The starting design is a 78-residue helical minibinder, modelled with its first and fourth helices against a B12-binding domain-containing protein from Actinomycetes.

Target sequence, possibly a single domain: MTPEEILRGLYDETLVGNGPRVLELTHEALGQGMEPQTLLFDALIPSLEEVGARFERGDFFVPEMLVAGRAMAGAMEVLRPLLADTGVETVGTFLMGTVKGDVHDIGKNLVNIML

Starting binder: SETRRKAYKELKEFARELFEENGLLDDFDEIIKALKENPNDYEALEEKIMEAAEKVDDSETGFLIIIIMVFLIRIALR

Predicted structure:
């Protein structure tokens, strides 16, 4: 799979809560040398933000949020040792940053660093 | 909107149950109180959420606490 196909798969499979597939794609991405930060900021966090948006619209409910969250949590168990300590703790900070400011700016590393 | 208000109430009830199951009901009540009294103090809200999540040994549950509370606050402030 290309890096673009992997990122698209991570986004789509996290959104629907397919934990096993998310783990497979996470391992494949790392096996071909993709950066953990790329998986996090370009796929996993954007997918979770779409879950939140669908929940706010009434298209998703608590069960959908939970299965997506658990799928991402599984990926984070793999990614956490490979990220800087601030990287893992920064997920919470980054998500709160979207509350503070521009929620359309989820994938931008520079905005997250400034938070 | 009525949809957003329903989403907030439903998520709040679930979040309260999740916190209670993990012995964190006082932490939940403190976060809700802080949200009502100082809704623009995002740093304090974040700090309280992270403190609660750190008390949970299960990393998956700790991560879910962070996600759920951030979205609850996001809905409340929209």
């Amino acid at each position: 799979m290309t890096p673009e196909e992997i990122l698209r798969g991570l986004y789509d499979e996290t959104l629907v809560g397919n934990g096993p597939r998310v783990l497979e794609l996470t391992h494949e991405a790392l096996g071909q040398g993709m950066e953990p930060q790329t998986l996090l900021f370009d796929a996993l966090i954007p997918s979770l933000e779409e879950v939140g948006a669908r929940f706010e619209r009434g298209d998703f409910f608590v069960p959908e949020m939970l299965v997506a969250g658990r799928a991402m949590a599984g990926a984070m168990e793999v990614l956490r040792p490979l990220l800087a300590d601030t990287g893992v703790e920064t997920v919470g900070t980054f998500l709160m940053g979207t509350v503070k400011g521009d929620v359309h700016d989820i994938g931008k590393n520079l905005v997250n660093i400034m938070l | 909107s009525e949809t957003r208000r329903k989403a907030y109430k439903e998520l709040k009830e679930f979040a309260r149950e999740l916190f209670e199951e993990n012995g964190l009901l006082d932490d939940f009540d403190e976060i809700i109180k802080a949200l009502k009294e100082n809704p623009n103090d995002y740093e304090a809200l974040e700090e309280k959420i992270m403190e609660a999540a750190e008390k949970v040994d299960d990393s998956e549950t700790g991560f879910l606490i962070i996600i759920i509370m951030v979205f609850l606050i996001r809905i409340a402030l929209r």

Binder helix 1 covers a hydrophobic patch around target Phe55 and Val62. Helix 4 supplies a nonpolar strip flanked by salt bridges, from binder Glu60 to target Arg70 and from binder Arg74 to target Glu49, while helix 3 touches one edge. All structures and effects here come from a model that predicts the complex and rates its interface, not from measurement. Edited residues always belong to the binder, and the residues they contact to the target.

Round 1 changes Ala7 to Val, Glu60 to Trp and Leu64 to Glu. Ala7 rests on target Phe55, Glu60 on Arg70 and Ala73, and Leu64 on Gly69 and Arg70. Predicted binding is much weaker. In a different pose, Val7 adds target Glu56, Trp60 meets Arg70 and Val103, and Glu64 lies against Leu66. Losing a salt bridge while putting charge on a nonpolar surface probably hurts.

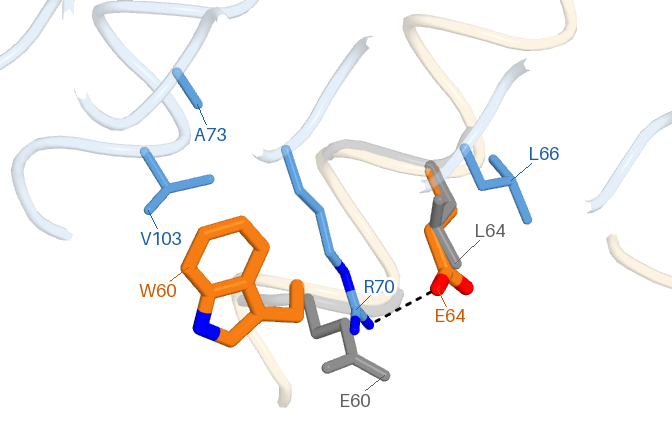
Glu60 to Trp and Leu64 to Glu in the new pose, with old side chains gray, new ones orange, and target Leu66, Arg70, Ala73 and Val103 blue. Dashes in these pictures mark polar contacts in a single prediction; a bond that most other predictions lack is treated as absent in the text.

Round 2 tries Glu60 to Ala and Leu64 to Asn, both at target Arg70, with Val70 to Arg at Leu95 and Met96. This is predicted to impair binding severely. The binder reorients, and Asn64 hydrogen bonds to target Arg70, but the new alanine and arginine make only glancing contact. Helix 4 may have become too polar.

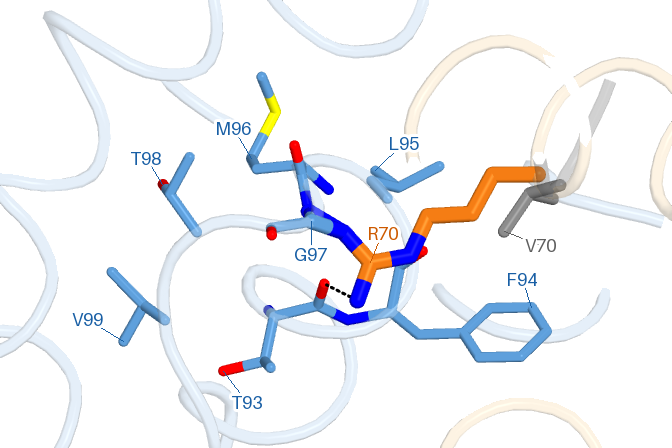
Val70 to Arg beside target Phe94, Leu95 and Met96.

Round 3 makes Leu11 to Phe, Leu64 to Ile and Phe71 to Tyr. Leu11 touches target Phe55 and Met65, Leu64 touches Gly69 and Arg70, and Phe71 sits among Leu48, Gly52 and Met65. The set is computed to be highly unfavorable. All three keep their partners, Phe11 adds target Val62, and Tyr71 hydrogen bonds to the Leu48 backbone. Binder Thr3 and Glu60 lose some packing, but the contacts hardly explain so large a drop.

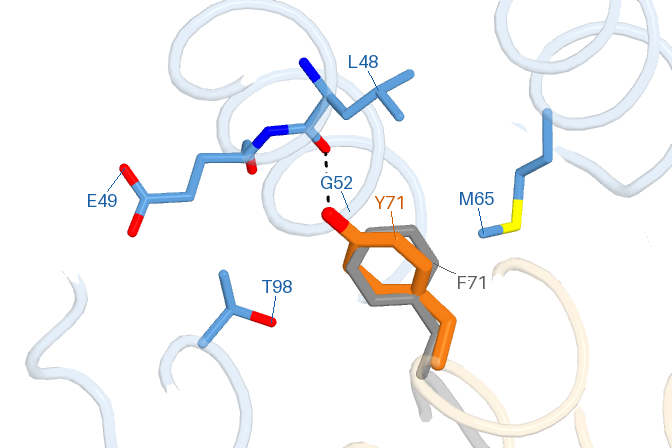
Phe71 to Tyr among target Leu48, Gly52 and Met65.

Round 4 brings Arg4 to Glu, Ile68 to Glu and Val70 to Arg. Arg4 grazes target Glu56, Ile68 grazes Met65 and Leu66, and Val70 lies on Leu95 and Met96. Predicted binding is greatly reduced. No reliable pose emerges, so I can only suspect that the nonpolar face of helix 4 tolerates charge poorly.

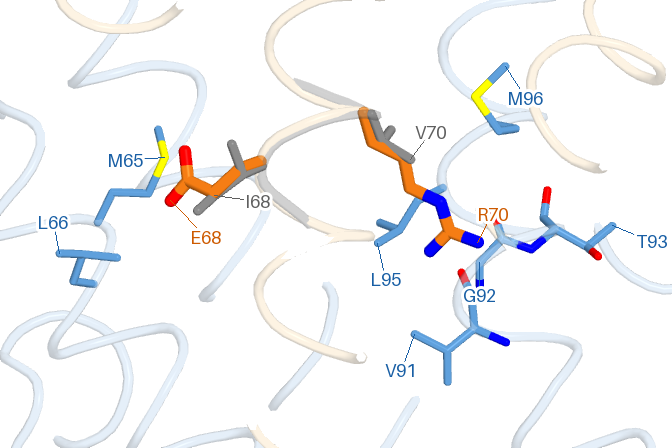
Val70 to Arg and Ile68 to Glu, laid onto the earlier pose near target Met65, Leu66, Leu95 and Met96.

In round 5 the edits are Tyr42 to Gln at target Lys100, Leu64 to Trp at Gly69 and Arg70, and Phe71 to Tyr in the Leu48 pocket. They are predicted to be strongly deleterious. The pose shifts, with Gln42 skimming target Leu115, Trp64 covering Met65, Leu66 and Gly69, and Tyr71 again bonding to the Leu48 backbone. The indole may be too bulky, or the hydroxyl costly to bury.

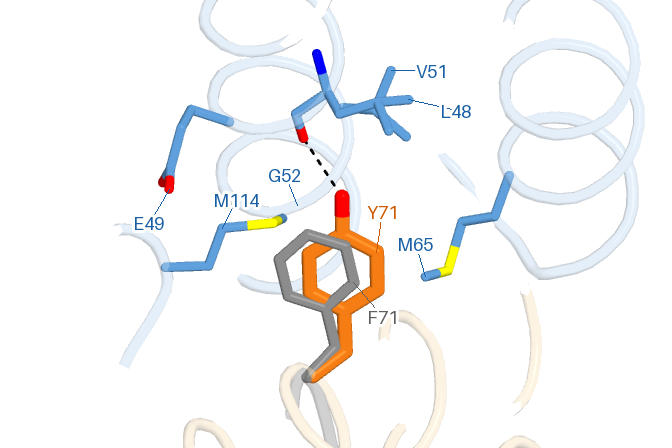
Phe71 to Tyr in the new pose, with target Leu48, Gly52, Met65 and Met114.

Round 6 combines Glu60 to Ser and Leu64 to Ala, both at target Arg70, with Ile66 to Gln, where the isoleucine brushes Gly92. Predicted binding is far weaker. In a shifted pose Ser60 has no lasting partner, Ala64 scarcely reaches target Leu66, and Gln66 skims Phe94. The shorter side chains probably leave this end of helix 4 unsupported.

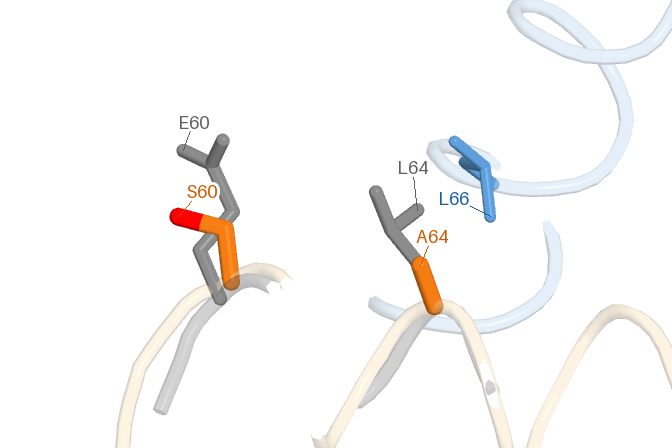
Leu64 to Ala and Glu60 to Ser in the new pose, with target Leu66.

Round 7 takes Leu11 to Gln, Phe14 to Arg and Ile75 to Leu. Leu11 lies on target Phe55 and Met65, Phe14 on Val62 and Leu66, and Ile75 on Phe55 and Glu56. The result is computed to be very unfavorable. The binder docks differently, with Gln11 bonding to the backbone of target Phe55 and Phe60, Arg14 on Phe61, and Leu75 keeping only Glu56. The hydrogen bonds apparently cannot replace the hydrophobic cover.

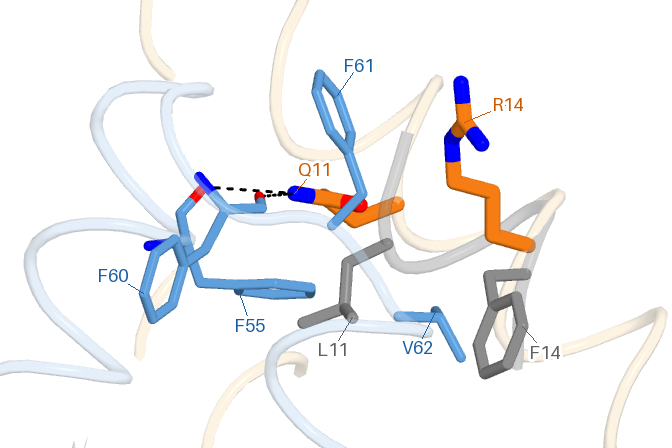
Leu11 to Gln and Phe14 to Arg in the new pose, with target Phe55, Phe60, Phe61 and Val62.

Round 8 edits the same patch with Leu11 to Glu and Phe14 to Met, and adds Glu46 to Phe, replacing a hydrogen bond donor's partner at target Thr93. This is predicted to impair binding greatly. The pose shifts and Phe46 finds target His104, Gly107, Lys108 and Val111, but Glu11 hardly engages and Met14 keeps only Val62. A loosened helix 1 and the loss of binder Glu60's salt bridge plausibly outweigh the gain.

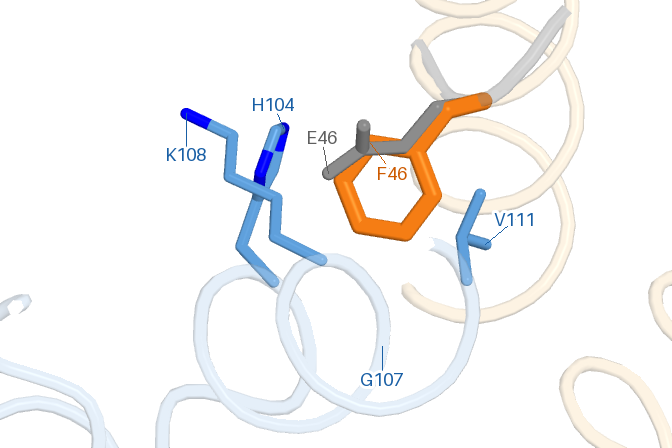
Glu46 to Phe in the new pose, with target His104, Gly107, Lys108 and Val111.

Round 9 tests Glu10 to Gln, Phe14 to Ile and Leu45 to Ile. Phe14 spans target Val62 and Leu66, while Glu10 brushes Phe61 and Val62, and Leu45 brushes Met96. Predicted binding is reduced. Gln10 settles on target Val62, Ile14 keeps only Leu66, and Ile45 has no stable contact. Binder Leu11 also loses its packing, suggesting that the ring at position 14 helps seat helix 1.

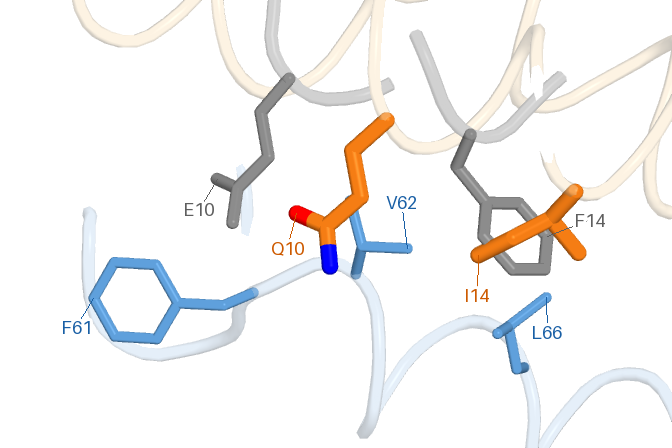
Phe14 to Ile and Glu10 to Gln near target Phe61, Val62 and Leu66.

Round 10 has Leu11 to Gln at target Phe55 and Met65, Leu64 to Arg at Gly69 and Arg70, and Arg78 to Ala at the fringe of Glu56. These are predicted to be highly deleterious. In a different pose, Gln11 retains its neighbors, Arg64 moves to target Leu66, and Ala78 loses contact. Replacing both leucines with polar residues likely weakens the hydrophobic center.

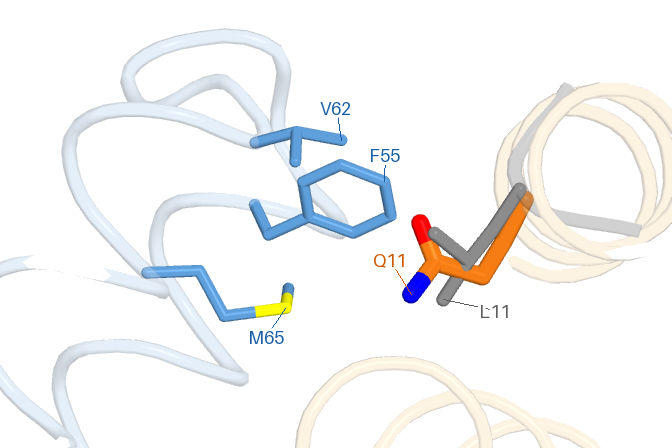
Leu11 to Gln in the new pose, with target Phe55, Val62 and Met65.

Round 11, still from the starting sequence, makes Ala7 to Lys at target Phe55, Glu46 to Arg at Thr93 and Met96, and Arg78 to Lys near Glu56. This is predicted to improve binding, and it becomes the working design. As the pose shifts, Lys7 lies along target Phe55 and Glu56 and bonds to the Phe60 backbone. Arg46 moves to target Val111 and hydrogen bonds to Asn112, and Lys78 forms a salt bridge with Glu56. Long basic side chains seem to suit these edges because they can both pack and reach oxygen atoms, though no single edit can be credited.

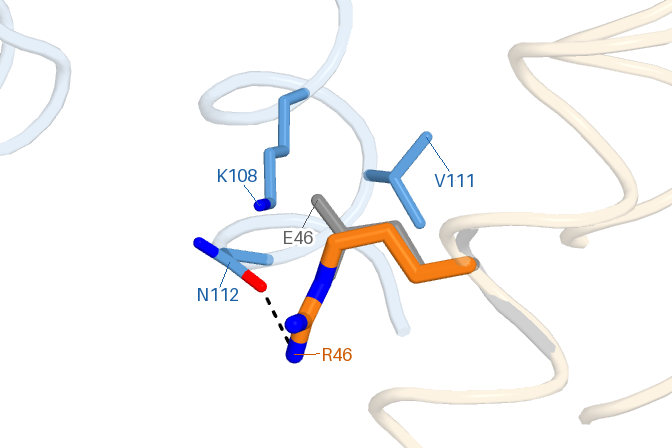
Glu46 to Arg in the new pose, with target Lys108, Val111 and Asn112.

Round 12 applies Lys12 to Tyr, Met50 to Val and Ile66 to Ala. In the working design Lys12 has no regular partner, Met50 touches target Gly107, and Ile66 grazes Val111. Predicted binding is stronger, so these edits are kept too. Val50 rests on target Lys108 and Val111, Ala66 meets Gly107, and Tyr12 stays off the interface. Binder Glu10 and Arg46 gain hydrogen bonds to the backbone of target Val62 and Leu115, respectively. Smaller side chains at 50 and 66 may let the helices fit more closely.

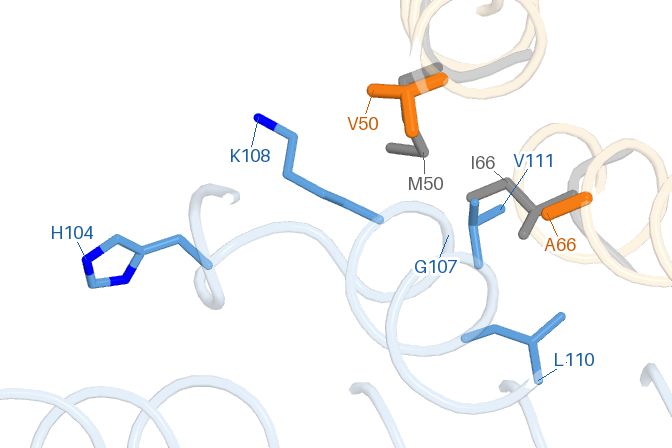
Met50 to Val and Ile66 to Ala beside target Gly107, Lys108 and Val111.

Round 13 changes Glu60 to Asp at target Arg70, Leu64 to Glu at Leu66, Gly69 and Arg70, and Ile73 to Met at Leu115. Against the updated working design, predicted binding is sharply reduced. Asp60 makes a salt bridge with target Arg70 and Met73 keeps Leu115, but Glu64 retains only Leu66. As in round 1, a carboxylate in place of this leucine is a likely culprit.

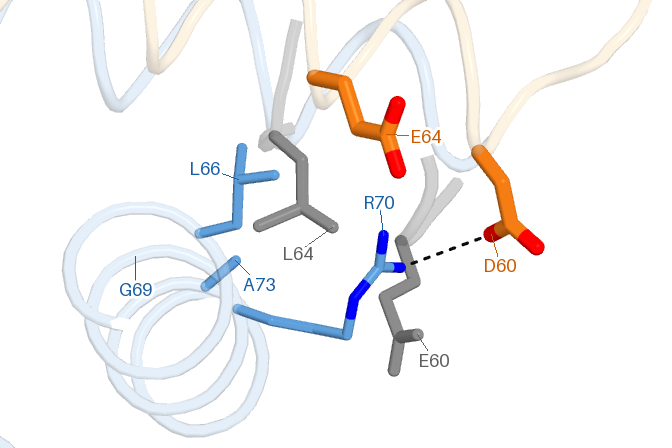
Leu64 to Glu and Glu60 to Asp near target Leu66, Gly69 and Arg70.

Round 14 tries Glu54 to Met, Glu60 to Val and Phe63 to Met. Glu54 sits near the like-charged target Asp105, Glu60 rests on Arg70, and Phe63 nestles among Gly69, Met72, Ala73, Met76, Ile106 and Leu110. The combination is computed to be strongly unfavorable. The pose shifts, Met54 has no firm contact, Val60 moves to target Ala73 and Glu77, and Met63 keeps just Ala73 and Met76. Losing the ring probably costs more than any relief of repulsion returns.

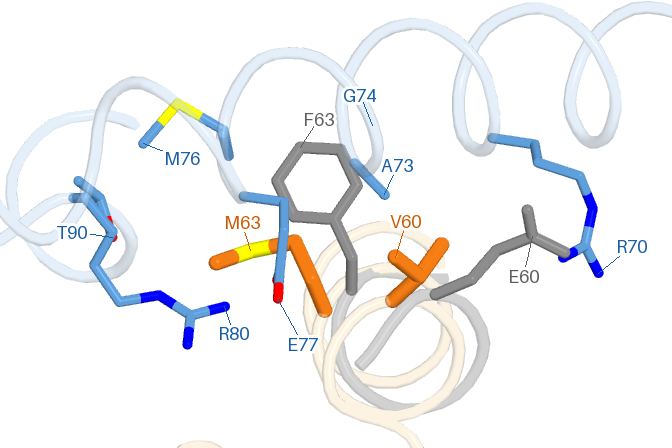
Phe63 to Met and Glu60 to Val in the new pose, with target Arg70, Ala73, Met76 and Glu77.

Round 15 makes Thr3 to Val, Leu25 to Glu and Asn40 to Gly. Only Thr3 reaches the target, lightly, at Glu56. The edits are predicted to be roughly neutral and are not kept. Val3 skims target Glu56 and Arg57 while the others stay clear, which presumably explains the lack of effect.

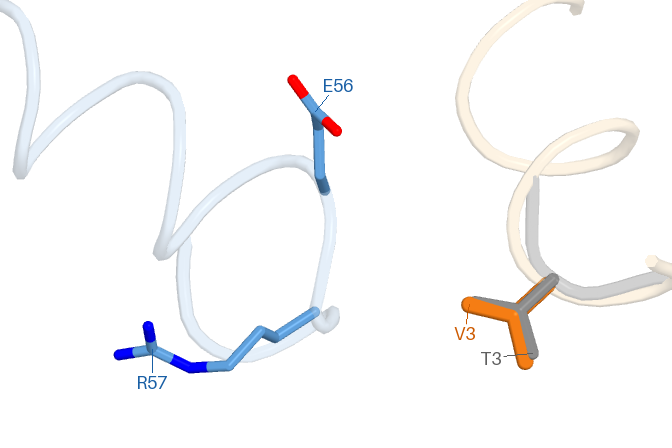
Thr3 to Val beside target Glu56 and Arg57.

Round 16 repeats Thr3 to Val near target Glu56, with Glu13 to Ser and Glu37 to Asp at positions lacking stable contacts. Predicted binding is essentially unchanged, and the working design stands. Again only Val3 brushes the target, so these sites seem peripheral.

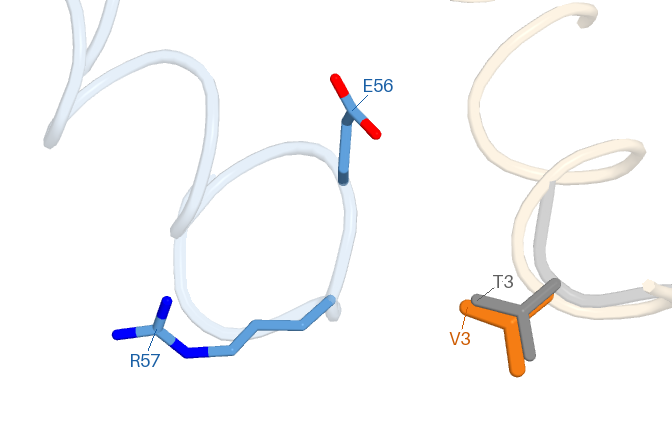
Thr3 to Val in this variant, with target Glu56 and Arg57.

Round 17 brings Tyr42 to Asp, Arg46 to Gln and Ile75 to Tyr. Tyr42 grazes target Leu115, Arg46 holds Val111 and Leu115, and Ile75 lies on Phe55 and Glu56. Predicted binding is weaker. In a different pose Tyr75 adds target Gly52, while Asp42 and Gln46 merely skim Val103 and Met96. Losing the arginine's packing and backbone hydrogen bond may release helix 3.

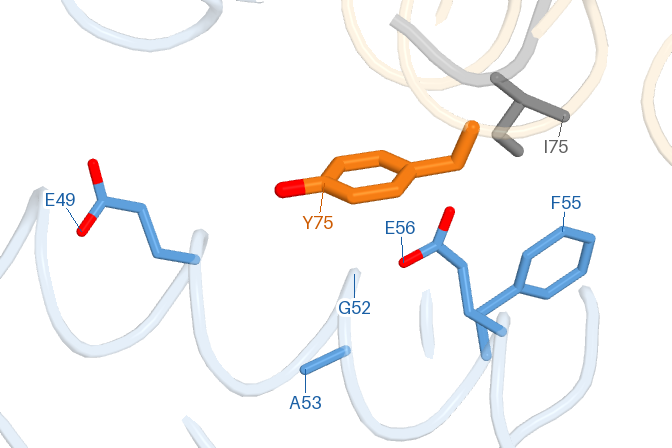
Ile75 to Tyr in the new pose, with target Gly52, Phe55 and Glu56.

The best design overall is the one from round 12, with a confidently modelled interface and stronger predicted binding than the start. It carries Ala7 to Lys, Lys12 to Tyr, Glu46 to Arg, Met50 to Val, Ile66 to Ala and Arg78 to Lys.

Final binder: SETRRKKYKELYEFARELFEENGLLDDFDEIIKALKENPNDYEALREKIVEAAEKVDDSETGFLIAIIMVFLIRIALK

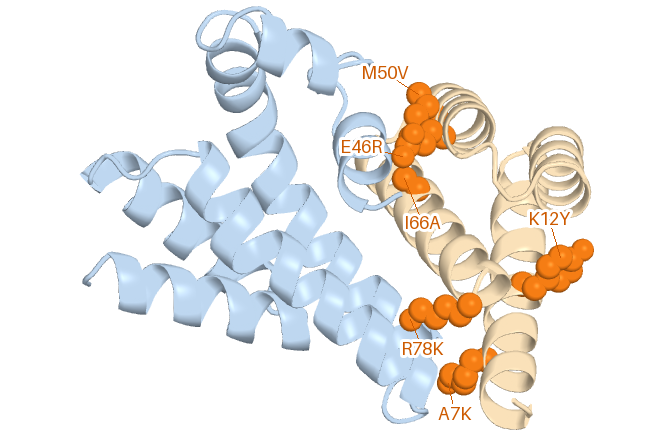
The final complex, with the target pale blue, the binder pale orange and side chains that differ from the start as orange spheres.

Against this target, the predictions favor a hydrophobic center: binder Leu11 and Phe14 over target Phe55, Val62 and Leu66, binder Phe63 in the pocket by target Met72 and Ile106, binder Leu64 over target Gly69, and binder Ile67 and Phe71 on target Leu48 and Met65. They also favor small nonpolar residues at binder positions 50 and 66, facing target Gly107 to Val111. Around the rim, the preferred binder has Lys7 and Arg46 reaching the target backbone, Arg74 and Lys78 pairing with target Glu49 and Glu56, and Glu60 beside target Arg70.

Since the edits came in groups, each preference is an inference. The predictions argue against polar or charged residues at binder positions 11, 64 and 70, losing the rings at 14 or 63, and tyrosine at 71. Every variant that replaced binder Leu64, even with isoleucine, has much weaker predicted binding.